The target is an Mrr domain-containing type IV restriction endonuclease from Rhodobacterales, possibly just one domain of the full protein. The site is mostly helical, formed by stretches near both ends of the chain, and the binder is a 117-residue nanobody.

Target: MATEMELAAILCSLILGGEVEQRHYFDVVDRRHHIRVDCETDSHVVEVGFDDKRSSNDSLHQALFSANLTGKLPMIVIIDTNGFEENVQYQIETVARMTGVSYMTVTEDFLIRWQMTEPFRQNRSTLFRQVETAAVN

Starting nanobody: EVQLVESGGGLVQTGGSLRLSCTASGSISRFNSMGWYRQVPGTQYELVAGITSGGTTLYEDSVKGRFTISRDNAKNTLYLQMNSLKPEDTGMYYCAGSLISTKSSSWGQGTQVTVSS

Folding the sequences together gives this model.
Amino acid sequence: MATEMELAAILCSLILGGEVEQRHYFDVVDRRHHIRVDCETDSHVVEVGFDDKRSSNDSLHQALFSANLTGKLPMIVIIDTNGFEENVQYQIETVARMTGVSYMTVTEDFLIRWQMTEPFRQNRSTLFRQVETAAVN
Amino acid sequence: EVQLVESGGGLVQTGGSLRLSCTASGSISRFNSMGWYRQVPGTQYELVAGITSGGTTLYEDSVKGRFTISRDNAKNTLYLQMNSLKPEDTGMYYCAGSLISTKSSSWGQGTQVTVSS
């Protein structure tokens, strides 16, 4: 549960400004189905994966189908926790390029550093109020 | 809202040590991360050290090997052990805790650390 979900939440909520785990429904014949988008922004549907994930085609399938369903641009972000295999990275990047899917990688260390510096970005007003109160005295 | 109160700052000579404490009014285990931040006079705030709920730590390069962040969930307290202090470590030190789900942070009022040469 903990670390992978938290890393994805840092990426999606704090960096991309999106919403995690968004559901979208569609009908096939007489039955309603849904797909779950890992991260959704105003402009993109983002599939979030981790560096030991071997099925890059599942990520591309999910990104492309989600993009078609929502009308948004498809993206894949791979979170590197243990170092990439060069072969796996080459394959994912190649297919993403062929299919028009934006592809990027981020490190676990980068996400953790972003999380740790978030207080400066979100609670400036709290710090400002503390300084303002001291000045009045 | 969880309130944070720092203590343990003061005046110390170069090479000395200080231990900062940050005591919370509620459970600190609910924060996704906590950290120590400082403002050196004439500069912007910077991260000194951080710790995630899972125990992963991060240190600014200039303090790595000299400072140690830790926490005690039972006492709802975050610590910063500062060894081998240098004059450039002088500043106001703040404790903060963050929640990803609400995109919010709680800050303490700060404690002054002054390192004399």

All structures and outcomes here are computed rather than measured, so real binding may differ. Numbering runs sequentially along each chain, without an antibody scheme.

Initially, the nanobody's CDR3 lies against target A9, I10, S13, L14, P119, Q122 and N123, while CDR1, CDR2 and the framework gather around target M116. Each round mutates the baseline, the best design so far.

## Round 1: S98L

S98L, in CDR3, is predicted to strengthen binding. Serine only grazes target P119, whereas leucine rests against Q115 and E118. Even these polar residues have carbon-rich stems, which the larger, nonpolar leucine probably covers. L98 joins the baseline.

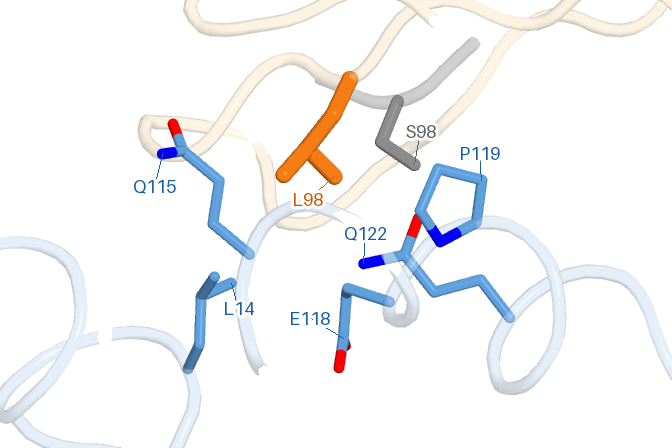
S98L beside target Q115, E118 and P119, with the old side chain gray, the new one orange and the target blue. Only one of the repeated predictions is pictured each time, with dashes for its possible hydrogen bonds; the discussion ignores those that don't recur across predictions.

## Round 2: S105Y

With S105Y in CDR3, the design scores far below the baseline. Serine sits against target P119 and hydrogen-bonds to Q122, but the tyrosine variant cannot be placed reliably on the target. The ring may be too big for this spot.

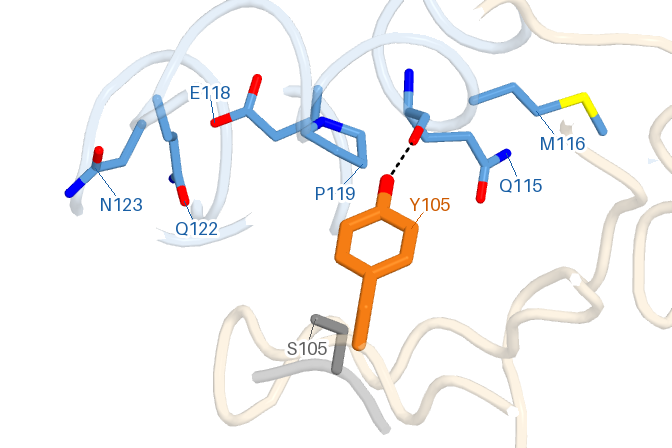
S105Y near target P119, Q122 and N123.

## Round 3: T56I+S105T

The modelled interaction gets stronger with T56I+S105T. In CDR2, isoleucine trades a hydrogen bond to the backbone of target M1 for nonpolar contact with M1 and A2. In CDR3, threonine keeps serine's hydroxyl and its contacts with P119 and Q122, adding only a methyl group. Either mutation could be responsible, and both carry forward.

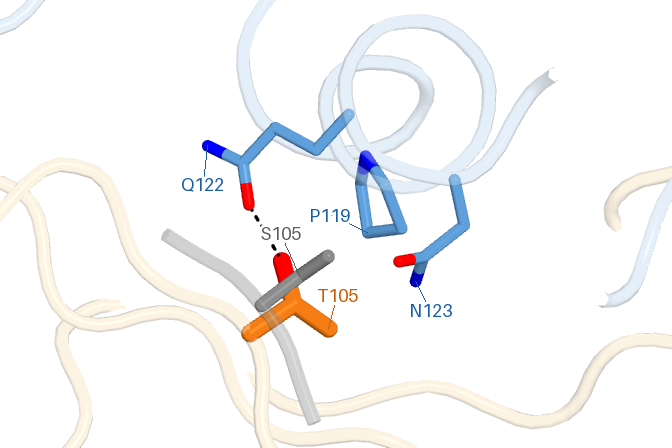
S105T beside target P119, Q122 and N123.

## Round 4: S33D+L58V

S33D+L58V is predicted to weaken binding sharply. In the baseline, CDR1's S33 touches target Q115 and M116, and CDR2's L58 leans on R113 and M116. The variant has no dependable pose. A charge beside methionine or valine's shorter reach could be at fault, but the pair leaves this unresolved.

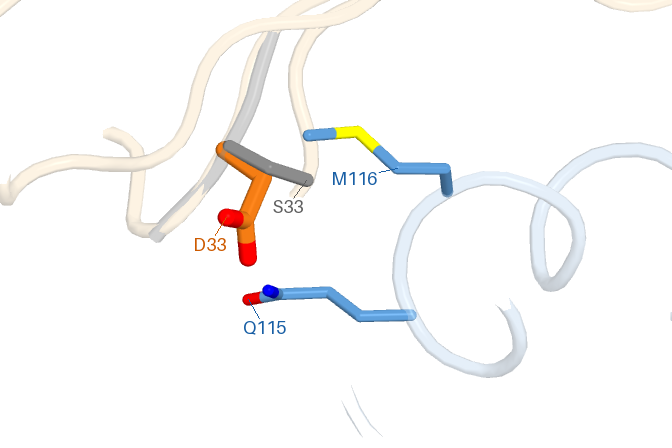
S33D near target Q115 and M116, with the variant overlaid on the baseline pose.

## Round 5: I100F

I100F, in CDR3, scores below the baseline. Phenylalanine keeps isoleucine's contacts with target A9, I10 and L14 and also reaches Q115. Binder S33 and T52 gain hydrogen bonds to Q115 and E6, while binder K103 loses touch with S13. The ring may fit this hydrophobic patch less comfortably, despite the added contacts.

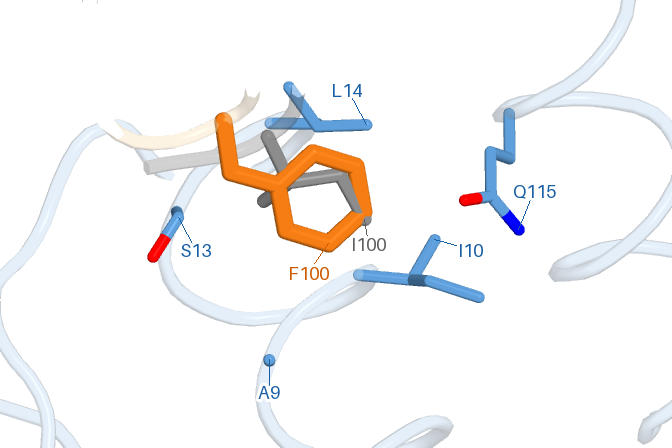
I100F among target A9, I10, S13, L14 and Q115.

## Round 6: S33R

The S33R variant is predicted to bind much more weakly. Arginine keeps serine's contacts and adds a salt bridge to target E6 and a hydrogen bond to Q115. However, the pose shifts: binder L98 leaves E118 for M116 and P119, and binder T105 loses a hydrogen bond to Q122. Accommodating the long side chain seems to cost more than its new bonds return.

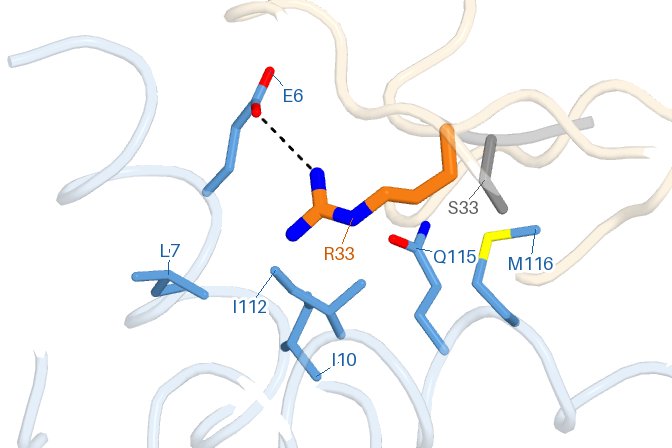
S33R with target E6, Q115 and M116.

## Round 7: L58A+S104A

L58A+S104A makes the modelled interaction weaker. Alanine at 58 still touches target M116 but no longer reaches R113, while CDR3 position 104 only brushes Q122 before and after. Binder S33 also loses M116, and K103 loses S13. Shortening 58 is a plausible cause, though neither mutation is tested alone.

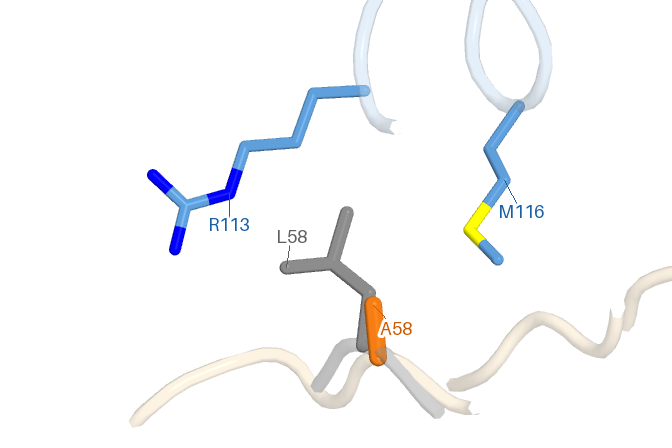
L58A beside target R113 and M116.

## Round 8: S33H

S33H scores far below the baseline. Histidine retains contact with target Q115 and M116 and hydrogen-bonds to the Q115 backbone, and framework W107 gains contact with target F120. These contacts do not explain the drop, but every larger residue tried at 33 fares badly, suggesting that space is tight.

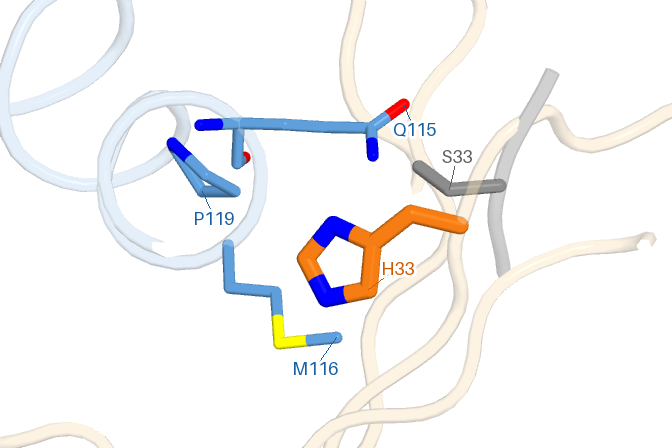
S33H near target Q115, M116 and P119.

## Round 9: L58Q

Predicted binding is about the same with L58Q. Glutamine keeps leucine's contacts with target R113 and M116 and adds I112, while binder S33 loses M116. Reach may matter more here than a fully nonpolar side chain. The baseline keeps leucine.

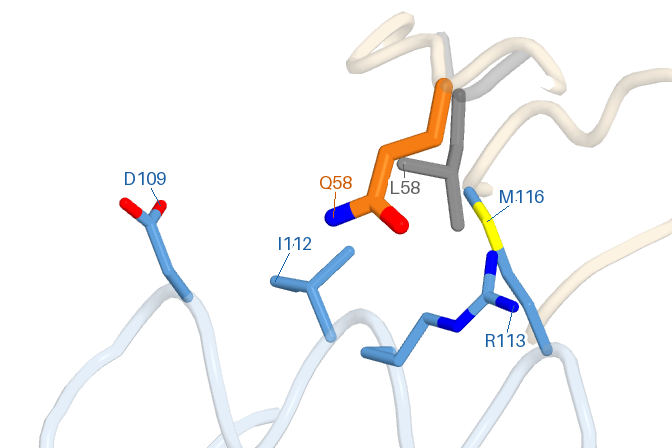
L58Q among target I112, R113 and M116.

## Round 10: I100R

I100R is predicted to weaken binding greatly. Isoleucine's contacts with target A9, I10 and L14 vanish, and arginine finds no consistent partner. Binder S53 also loses its hydrogen bond to E6, L98 loses Q115 and K103 loses S13. The nonpolar patch probably offers a charged group nothing to make up for leaving water.

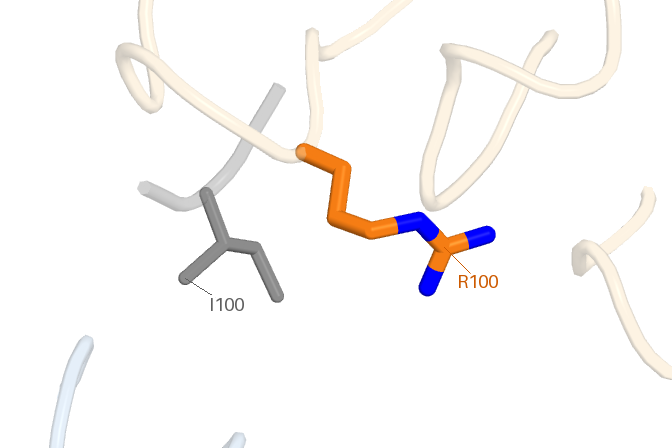
I100R, with the baseline nanobody overlaid on the variant's pose and no target residues drawn.

## Round 11: I100F+S104D

Together, I100F+S104D score far below the baseline. Phenylalanine repeats its round 5 contacts, and binder K103 again loses target S13. Aspartate, like serine, hardly meets Q122. The drop exceeds that of I100F alone, implicating S104D in this pairing, although the contacts do not show why.

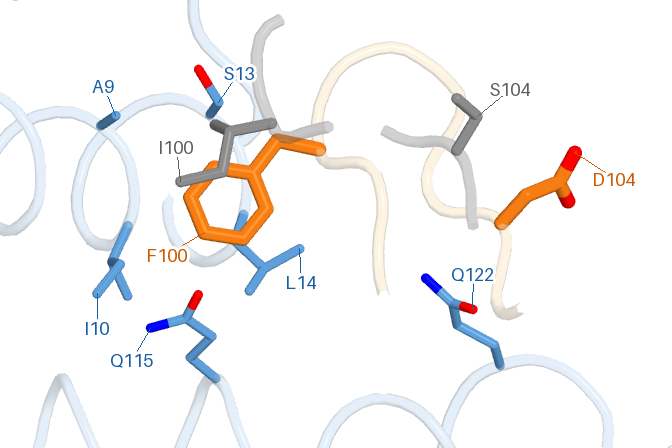
I100F+S104D with target A9, I10, L14, Q115 and Q122.

## Round 12: I51E

I51E, in CDR2, leaves the modelled interaction essentially unchanged. Both side chains only skim target M116, which may be why a charge is tolerated, even though binder S53 loses its hydrogen bond to E6. Isoleucine stays.

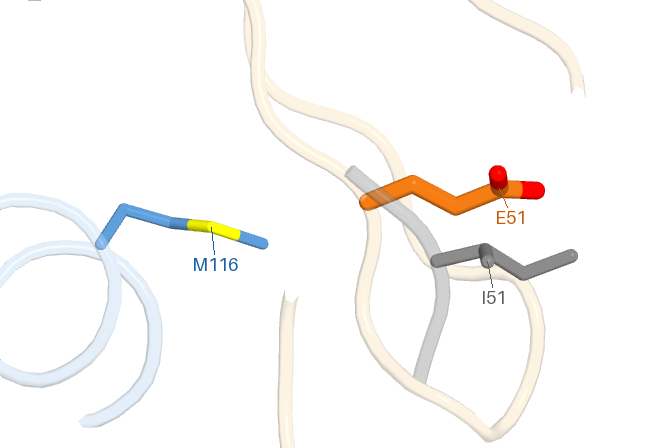
I51E near target M116.

## Round 13: G50W+K103Q

The G50W+K103Q variant is predicted to bind far more weakly. In the baseline, CDR2's G50 lies at the edge of contact with target M116, while CDR3's K103 rests on S13 and hydrogen-bonds to Q122 through the backbone. No convincing pose emerges for the variant. Tryptophan may crowd M116, but replacing lysine could also contribute.

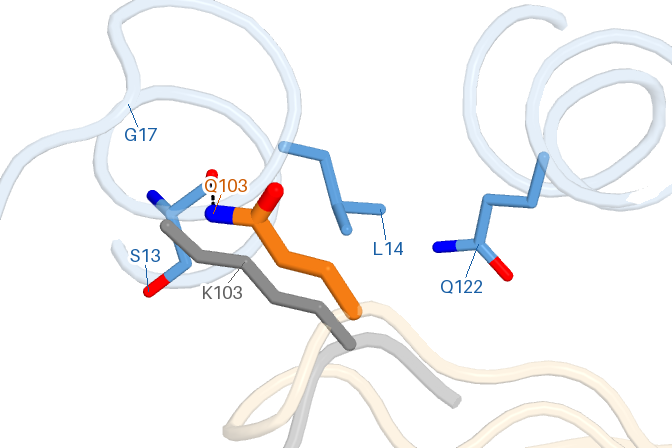
K103Q near target S13, L14, G17 and Q122.

## Round 14: G50F+I56V

The modelled interaction gets much weaker with G50F+I56V, both in CDR2. Valine trims the side chain that touched target M1 and A2, phenylalanine adds bulk near M116, and the pose again becomes uncertain. Two similar results with rings at 50 point toward crowding, though neither isolates it.

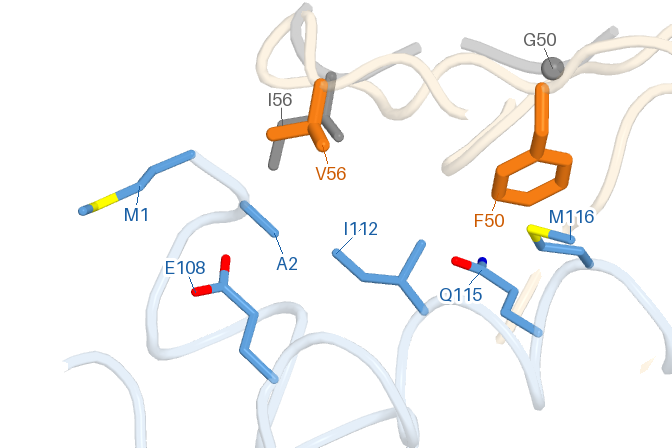
G50F+I56V with target M1, A2, I112 and M116.

## Round 15: L98E

L98E scores far below the baseline. Leucine lies against target Q115 and E118, whereas the glutamate variant has no reliable placement. Like-charge repulsion from E118 and the loss of nonpolar cover are both likely reasons.

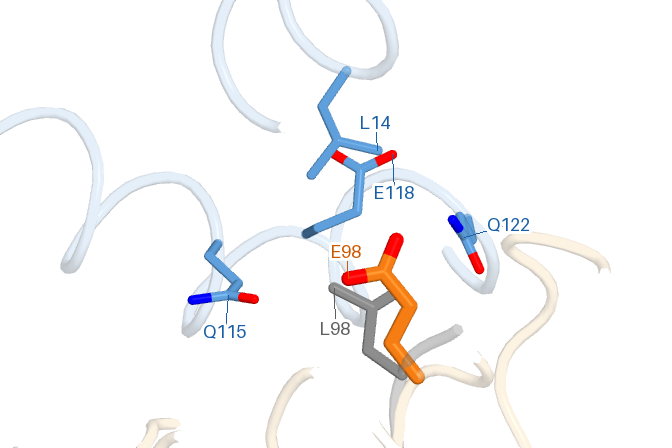
L98E near target Q115 and E118, with the variant overlaid on the baseline pose.

## Round 16: T52N

T52N, in CDR2, is predicted to strengthen binding. Threonine rests on target I112 in the baseline, while asparagine instead hydrogen-bonds to Q115. Binder N32 gains a backbone hydrogen bond to Q115 too, although S33 loses M116. Amides can both donate and accept hydrogen bonds, which probably makes asparagine a good partner for this glutamine. N52 is kept.

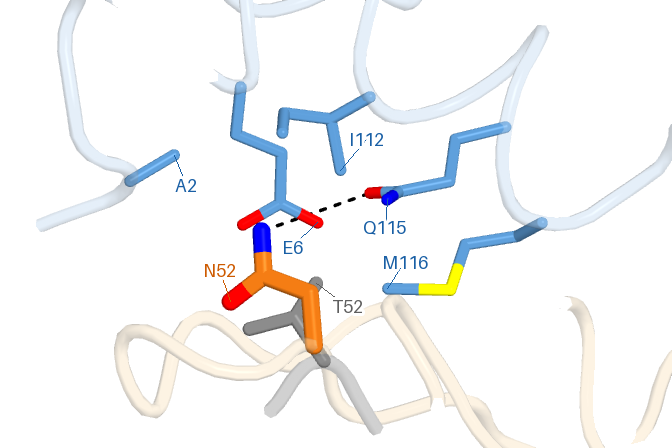
T52N among target E6, I112, Q115 and M116.

## Round 17: I56T

With I56T, the design scores about level with the baseline. Isoleucine now sits against target I112, and threonine only grazes I112 and M116, so that packing seems to matter little. This hints that S105T drove the gain in round 3, but position 52 has changed since then. Isoleucine stays.

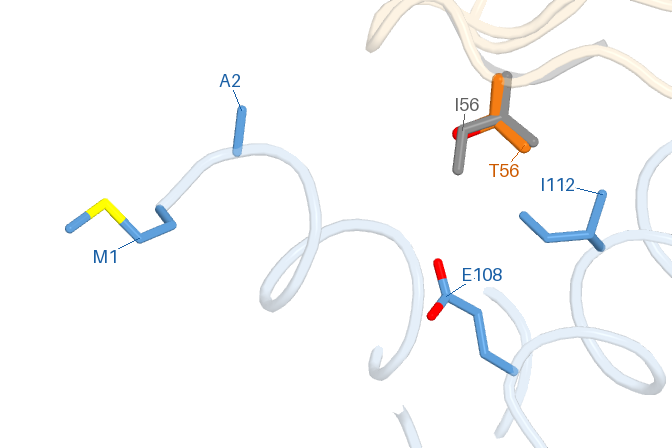
I56T near target M1, A2, E108 and I112.

## What the target wants

The best design is the one from round 16, carrying T52N+T56I+S98L+S105T. It scores far above the starting nanobody, with moderate confidence in the predicted interface.

Final nanobody: EVQLVESGGGLVQTGGSLRLSCTASGSISRFNSMGWYRQVPGTQYELVAGINSGGITLYEDSVKGRFTISRDNAKNTLYLQMNSLKPEDTGMYYCAGLLISTKSTSWGQGTQVTVSS

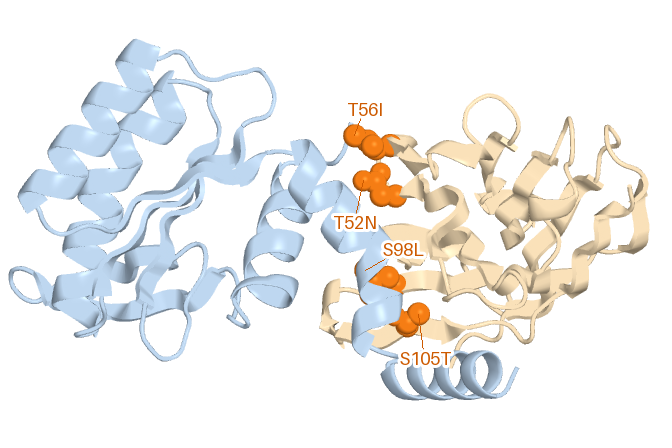
The final complex, with the target pale blue, the nanobody pale orange and the mutated side chains as orange spheres.

The predictions favor aliphatic side chains at two CDR3 positions: leucine at 98 against target Q115 and E118, and isoleucine at 100 against A9 and L14. They also favor asparagine at 52 to pair with Q115, and a small hydroxyl-bearing residue at 105 for P119 and Q122. Position 58 appears to need enough length to reach R113, while 51 and 56 tolerate the polar replacements tried alone. Framework Y37, Y45, L47 and W107, never mutated here, cover the target's M116, P119 and F120.

The predictions disfavor glutamate at 98, arginine or phenylalanine at 100, tyrosine at 105 and larger residues at 33, even those that add hydrogen bonds. Rings at 50 and aspartate at 104 also look risky, though they appear only in paired mutations.